# Fitting a nanobody to a small bacterial lipoprotein

Let's begin with a tyrosine. It sits on a helix of our target, a small peptidoglycan-associated lipoprotein from Bacillales, with leucines, an asparagine and an aspartate for neighbors. This helical surface and a nearby strand form the site for our binder, a nanobody.

Here is the target: MKLKLGSIFFSMFLLAACSTVDSDALANINLDGEGYHLLFFSDEEKIKLENNYYDVLLDLRKKFPNEMADVILVQSTNKNEKIKKFDVSVYPTLIVIKDGEEKTRIEGKKSKREIMNHLMDAMEKQKTK

And here is the starting nanobody: EVQLVESGGGLVQPGGSLTLSCAASGFTVSTYNMAWYRQAPGKKRELVAGINNGGLILYADSVKGRFTISRDNAKNSVYLQMNSLRAEDTAVYYCAAWLMDPSTDELIRYWGQGTLVTVSS

Predicted structure:
């Protein structure tokens, strides 16, 4: 008899509710943890420079959904201490962290090719040109 | 004529939930970058969540894990599911749409009128 589903379901929902106590994404993200963490630093006054980043991020999320799953938007007005250490002064800026280590950062106006090459290199994928 | 009409705001207790809706007319939501912004009293308007025209979803750090943006193309609408609400989520929430016109390189951006969310014990 299969009675396992109800108990597991309730436990998972309760855990999700409890996790919201530490609830800012930056507060919940262990940037020193395993895997890829991407921080996209955005400034509303620089939104025209961001399109190429969005296009590349969309393309790479389709190709590499696991590596590109954790992308967090960080606004220029954010004063969280976890992001001050990155010393971001150019917008937009995209930072890739792998297993706690900053692998690359991309700053300012860039072509799709430049952004793609930086991200592919940071993810240790073969470039397709 | 382009319109963005927000609804679903209200008074809710901390830990509660609300769903905001943004009904669009005059354009197709799947062809625009869609976003939710919020503005608390005395503060600058800030981006909360976005879904671009290709389906890329990004969240501001302060709401990731608690808020979910979604798009329903059949209803030409965008939603913001807000869970685990806190007092600091109190703000007027705005739906926005934007697109770079490829022929003119001009930013096209539309705003809704806003819907008030109050999180109060």
């Amino acid at each position: 008899m299969k009675l396992k589903l109800g108990s597991i379901f309730f436990s998972m929902f309760l855990l999700a509710a409890c996790s919201t106590v530490d609830s800012d994404a930056l507060a919940n993200i262990n940037l020193d943890g395993e895997g890829y963490h991407l921080l996209f630093f955005s400034d509303e006054e620089k939104i025209k420079l961001e399109n190429n980043y969005y296009d590349v991020l969309l393309d790479l999320r389709k190709k590499f959904p696991n590596e590109m799953a954790d992308v967090i938007l960080v606004q220029s007005t954010n004063k969280n201490e976890k992001i001050k250490k990155f010393d971001v002064s150019v917008y937009p800026t995209l930072i890739v962290i792998k297993d706690g280590e900053e692998k690359t950062r991309i700053e300012g106006k860039k072509s799709k090719r430049e952004i793609m090459n930086h991200l592919m290199d940071a993810m240790e994928k073969q470039k397709t040109k | 004529e382009v319109q963005l009409v927000e609804s679903g705001g209200g008074l809710v207790q901390p830990g509660g939930s609300l769903t905001l809706s943004c009904a669009a007319s005059g354009f197709t939501v799947s062809t625009y970058n869609m976003a939710w912004y919020r503005q608390a009293p005395g503060k600058k308007r800030e981006l909360v969540a976005g879904i671009n025209n290709g389906g890329l979803i990004l969240y501001a750090d302060s709401v990731k894990g608690r808020f979910t943006i979604s798009r329903d193309n059949a209803k030409n609408s965008v939603y913001l599911q807000m869970n685990s609400l806190r007092a600091e989520d109190t703000a007027v929430y705005y739906c926005a749409a934007w697109l770079m016109d490829p022929s003119t390189d001009e930013l096209i951006r539309y705003w809704g009128q806003g819907t008030l969310v109050t999180v109060s014990s």

Every structure and every effect on binding that we discuss is a prediction model's presumably sensible guess, and none is measured. Residues are numbered sequentially along each chain, without an antibody numbering scheme.

At the outset, the binder's CDR2 loop spans the target's Tyr54 helix and the strand carrying Leu73, while CDR3 reaches toward target Ile47 and Lys48. Each step mutates the current lead, the best design so far, and is judged against it.

## Step 1: N52L and G55P

We start in CDR2, where binder Asn52 grazes target Tyr54 and Leu58, and binder Gly55 hardly reaches that same leucine. Together, N52L and G55P are expected to enhance affinity greatly, and this variant becomes the current lead.

Leu52 now rests against target Tyr54, and Pro55 against target Leu58. Binder Asn53 also settles onto Tyr54 and hydrogen-bonds to target Asp55 and the Asn51 backbone, although binder Arg109 loses its salt bridge to target Glu44. Better hydrophobic coverage and a stiffer loop may both contribute, but we cannot separate the two mutations.

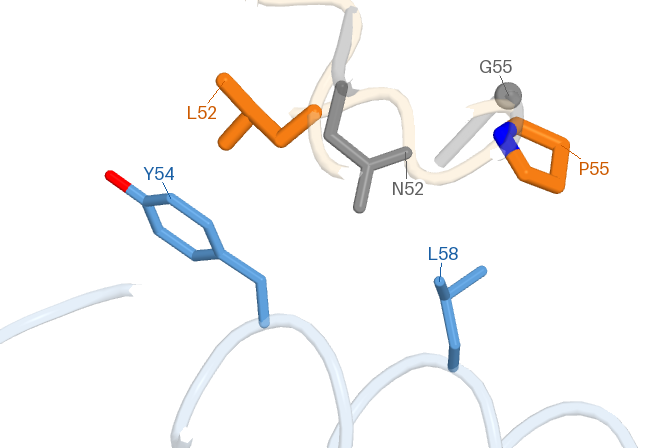
N52L and G55P appear beside target Tyr54 and Leu58, with the old binder laid onto the new pose, old side chains gray, new ones orange and target residues blue. Dashes in these pictures mark polar contacts in a single prediction; the text goes by what most predictions agree on, which may be fewer bonds.

## Step 2: N53H, L56K and R109H

Here we replace Asn53, with its new hydrogen bonds, and Arg109, which bonds to the backbone of target Glu44. We also change binder Leu56, nestled among target Tyr54, Leu57, Leu58 and Arg61. The calculation strongly disfavors the combination, so we leave it behind.

No reliable arrangement of the complex emerges. One plausible problem is a charged lysine on a largely hydrophobic patch beside an arginine.

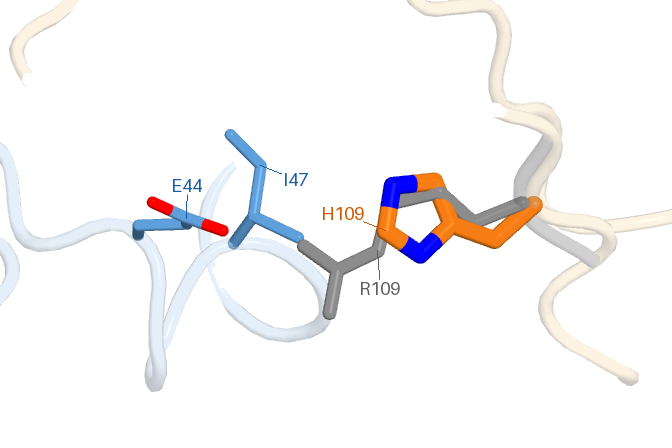
R109H is shown near target Glu44 and Ile47, with the variant laid onto the earlier pose.

## Step 3: N53D

Now we change binder Asn53 alone, the partner of target Asn51, Tyr54 and Asp55. N53D is expected to reduce affinity, and the asparagine stays.

The aspartate loses those contacts and merely brushes target Leu58. Although similar in shape, its side chain cannot donate hydrogen bonds, and target Asp55 probably repels it.

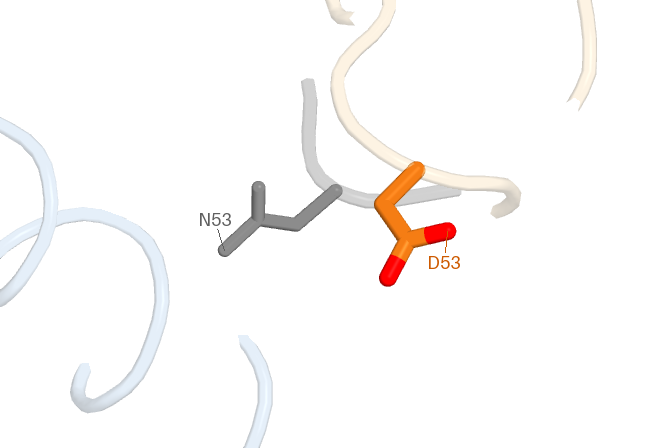
N53D is shown with the old binder laid onto the new pose and no target residue near enough to draw.

## Step 4: L52F

Binder Leu52 leans on target Tyr54, and L52F gives it an aromatic ring. This is predicted to be helpful, and we carry it forward in the current lead.

Phe52 touches both Tyr54 and Leu73 of the target. Bridging helix and strand may outweigh small losses elsewhere, including a hydrogen bond from binder Asn33 to target Asn51.

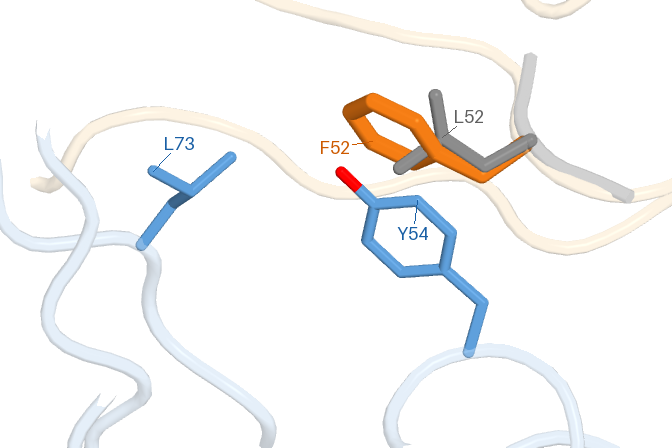
L52F is shown with target Tyr54 and Leu73.

## Step 5: N53G, M100S and R109F

Binder Asn53 currently bonds to target Asn51 and Asp55, while in CDR3, Met100 lies against target Lys48 and Arg109 against target Ile47. Replacing all three is expected to hurt badly, and none of the mutations is kept.

Ser100 finds a hydrogen bond to target Asn51, and Phe109 still meets Ile47, but Gly53 only skims target Leu58. Losing the asparagine's bonds is a likely cost, consistent with step 3, though it is not isolated here.

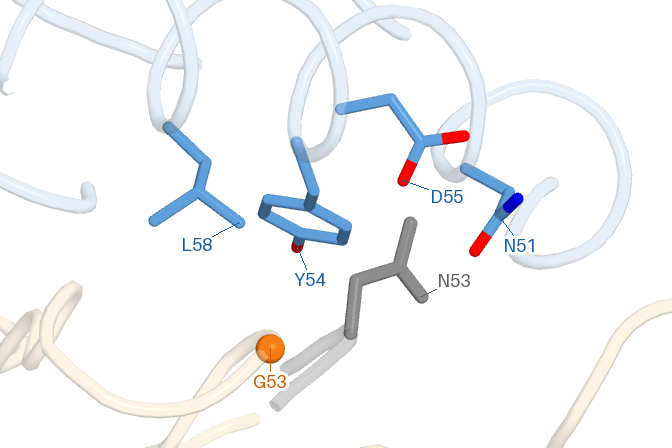
N53G is shown among target Asn51, Tyr54, Asp55 and Leu58.

## Step 6: I57P and R109F

Binder Ile57 makes only glancing contact with target Arg61, and Arg109 rests on target Ile47. Combining I57P with R109F is predicted to be very harmful, so the current lead stands.

The binder can no longer be placed with confidence. Proline removes a backbone NH and restricts the chain, which might distort CDR2, but Phe109 could share the blame.

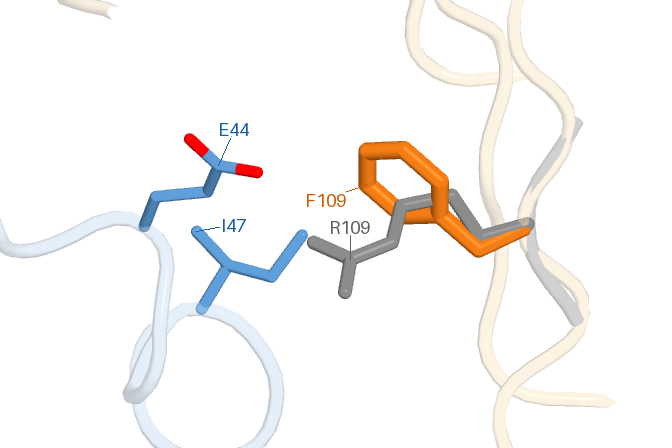
R109F appears near target Glu44 and Ile47, with the variant superimposed on the earlier pose.

## Step 7: I57W

What about a much larger residue at binder Ile57, on the fringe of target Arg61? I57W is disfavored by the calculation, and we keep isoleucine.

Trp57 makes a backbone hydrogen bond to that arginine, so the contacts do not explain the result.

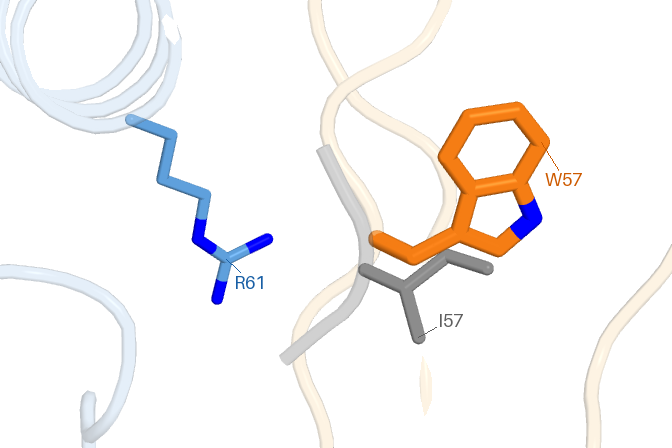
I57W is shown beside target Arg61.

## Step 8: L56K, L58S and Y59G

Binder Leu56 covers the helical patch, and binder Leu58 lies on target Val71 and Leu73. Binder Tyr59 pairs with Leu73 through a backbone-to-backbone hydrogen bond. The triple mutation is expected to reduce affinity sharply and is dropped.

We get no trustworthy pose. Stripping hydrophobic side chains while loosening the backbone plausibly undermines contact with helix and strand alike.

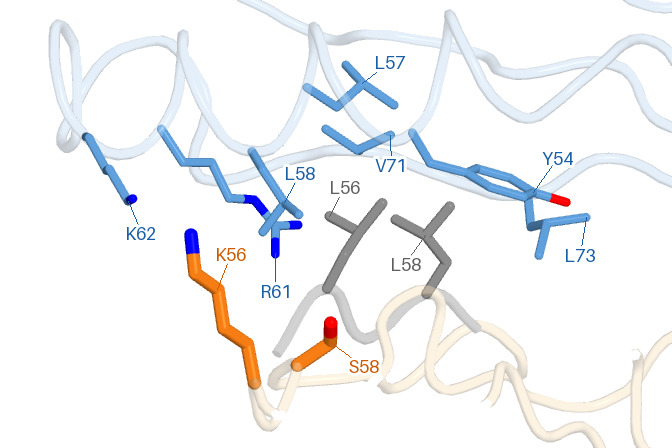
L56K and L58S are laid onto the earlier pose, with target Tyr54, Leu57, Leu58, Arg61, Lys62, Val71 and Leu73.

## Step 9: N33W and W98Y

In CDR1, Asn33 just reaches target Tyr54, and in CDR3, Trp98 sits against target Ile47. N33W enlarges the first and W98Y shrinks the second. The pair is heavily disfavored by the calculation, and we move on without it.

The placement is too uncertain to read contacts from. Crowding at position 33 and poorer packing at 98 are both possible.

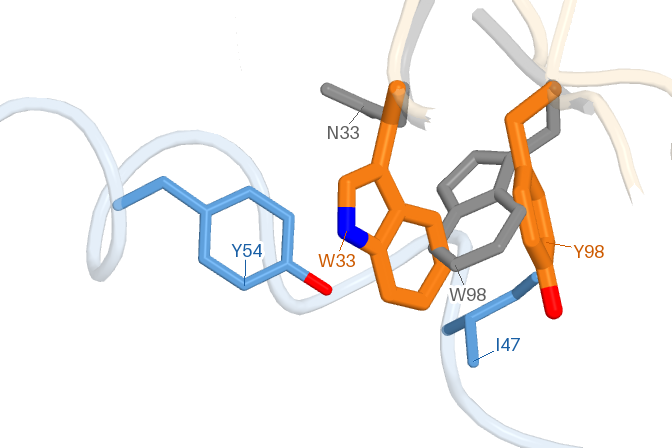
N33W and W98Y are overlaid on the earlier pose beside target Ile47 and Tyr54.

## Step 10: R109D

This mutation reverses the charge of binder Arg109, which touches target Ile47. It is expected to hurt, leaving the current lead unchanged.

Asp109 finds no lasting partner, and farther away, binder Asp61 loses its contacts with target Leu26 and Asn78. An added negative charge near target Glu44 is a reasonable suspect.

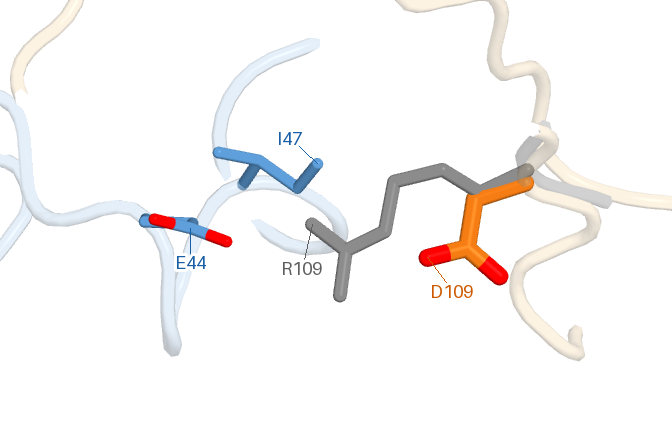
R109D is shown with target Glu44 and Ile47.

## Step 11: P55I and L56D

Binder Pro55 and Leu56 both touch target Leu58, with Leu56 also reaching target Tyr54, Leu57 and Arg61. A large reduction in affinity is expected from P55I with L56D, so neither is retained.

The model cannot settle on a complex. Burying aspartate against leucines is probably costly, and losing proline may relax the loop. Every charged replacement of Leu56 so far fares poorly, though always alongside other mutations.

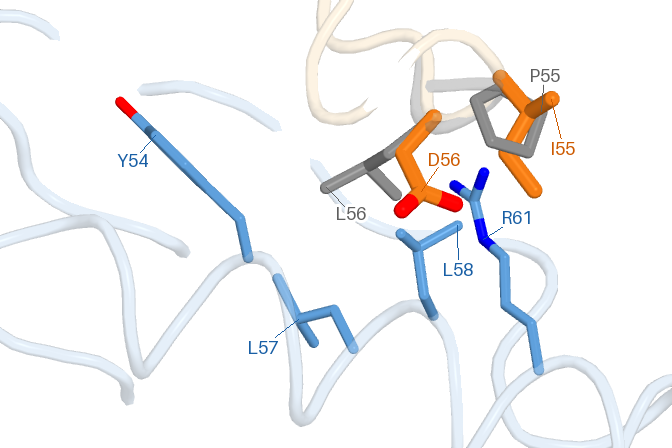
P55I and L56D are laid onto the earlier pose near target Tyr54, Leu57, Leu58 and Arg61.

## Step 12: F52W, I57L and L107V

These mutations all preserve hydrophobic character. Binder Phe52 spans target Tyr54 and Leu73, Ile57 grazes target Arg61, and Leu107 meets target Ile47. The set is predicted to be severely harmful and is discarded.

Without a dependable pose, we have no contacts to explain why. Tryptophan may be too bulky between helix and strand, but the other shape changes could matter too.

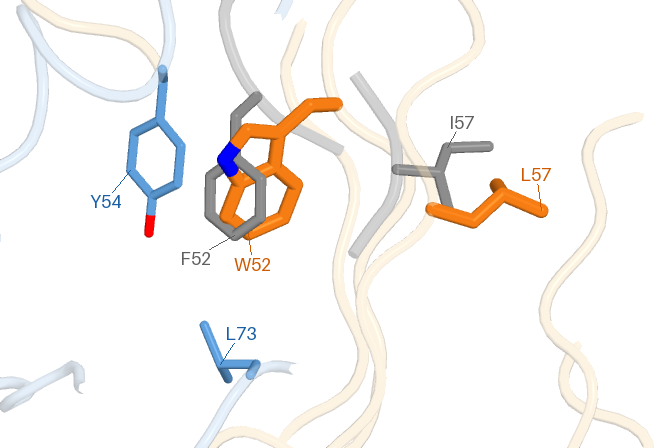
F52W and I57L are shown with target Tyr54 and Leu73.

## Step 13: Y59M

Binder Tyr59 holds target Leu73 through its backbone, and Y59M swaps its ring for a flexible chain. The calculation disfavors this, so we do not adopt it.

Met59 loses the hydrogen bond and scarcely meets Leu73, while binder Leu56 slips off target Arg61. Perhaps the ring helps position the backbone, which would make a side chain matter even for a backbone contact.

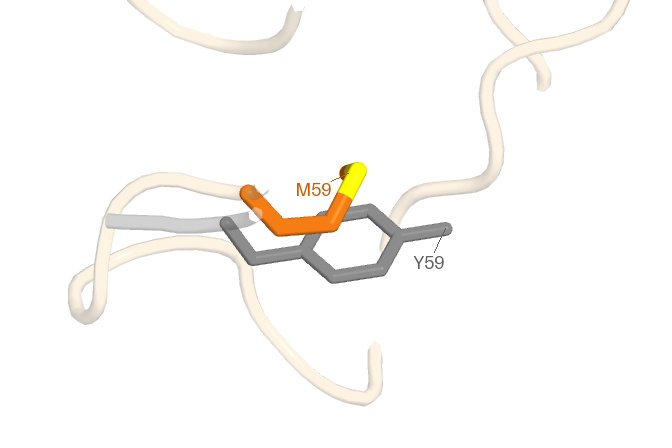
Y59M is shown with no target residue close enough to draw.

## Step 14: Y59F, M100V and R109L

Here binder Tyr59, paired with target Leu73, loses its hydroxyl. We also replace Met100 and Arg109, which lie on target Lys48 and Ile47, respectively. The combination is expected to enhance affinity and becomes the current lead.

Phe59 preserves the backbone bond, Val100 sits against target Asn51, and Leu109 has no stable partner. Binder Asn33 takes over from Asn53 in bonding to Asn51, and framework Glu46 bonds to target Thr77. The gain may come from this overall resettling, and no single mutation can claim it.

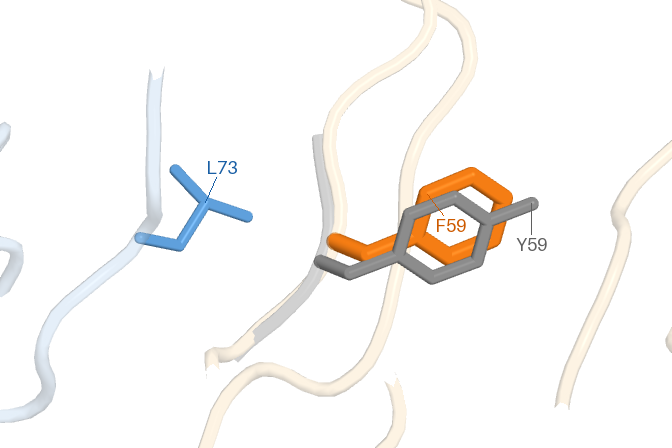
Y59F is shown beside target Leu73.

## Step 15: N33H, N53M and L107N

Binder Asn33 bonds to target Asn51, Asn53 bonds to target Asp55, and Leu107 covers target Ile47 and Lys48. Mutating all three is expected to hurt considerably, and the current lead holds.

His33 meets target Tyr54 and bonds to Asp55, and Asn107 bonds to target Asn51. But Met53 only brushes target Leu58, and binder Leu56 leaves Tyr54. The new polar contacts apparently fail to repay what is lost.

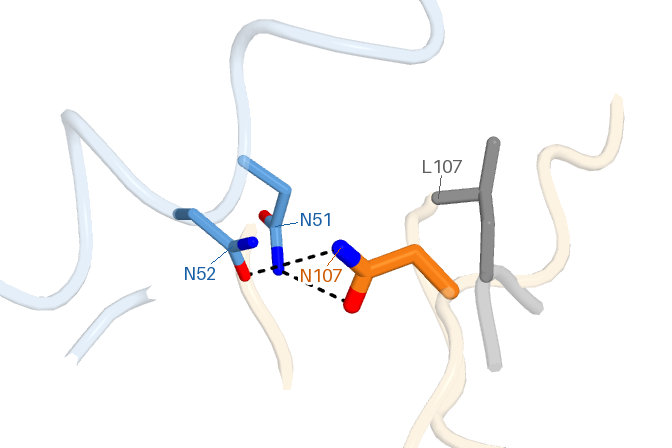
L107N appears with target Asn51 and Asn52, with the old binder laid onto the new pose.

## What this target wants

The best design overall comes from step 14 and carries N52F, G55P, Y59F, M100V and R109L. The calculation strongly favors it over the start and places its interface confidently.

Here is its sequence: EVQLVESGGGLVQPGGSLTLSCAASGFTVSTYNMAWYRQAPGKKRELVAGIFNGPLILFADSVKGRFTISRDNAKNSVYLQMNSLRAEDTAVYYCAAWLVDPSTDELILYWGQGTLVTVSS

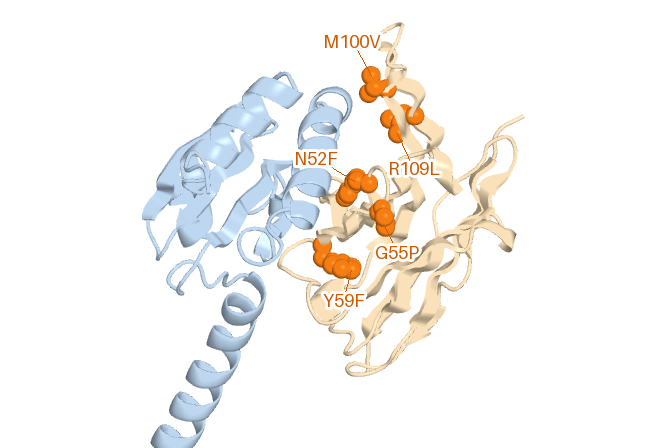
The whole final complex is shown with the target pale blue, the binder pale orange and side chains that differ from the start as orange spheres.

The predictions favor a largely hydrophobic CDR2. Binder Phe52, Leu56 and Leu58 gather around target Tyr54, with proline at binder position 55 in the same loop. Binder Asn53 supplies a hydrogen-bond donor for target Asp55, and an aromatic residue at binder position 59 appears to support backbone pairing with target Leu73.

In CDR3, nonpolar Trp98, Val100 and Leu107 cover the target around Ile47, Lys48 and Asn51. Complementary charges complete the modelled interface, with binder Lys44, Arg45, Lys64 and Asp105 meeting target Asp43, Glu44, Asp70 and Lys48, respectively.

As for what to avoid in the binder, the single mutations argue against aspartate at 53 or 109, tryptophan at 57 and methionine at 59. Less directly, the combinations warn against charge at 56, proline at 57 and tryptophan at 33 or 52. Overall, the predictions favor snug hydrophobic cover for the target's tyrosine, with the neighboring hydrogen bonds left intact.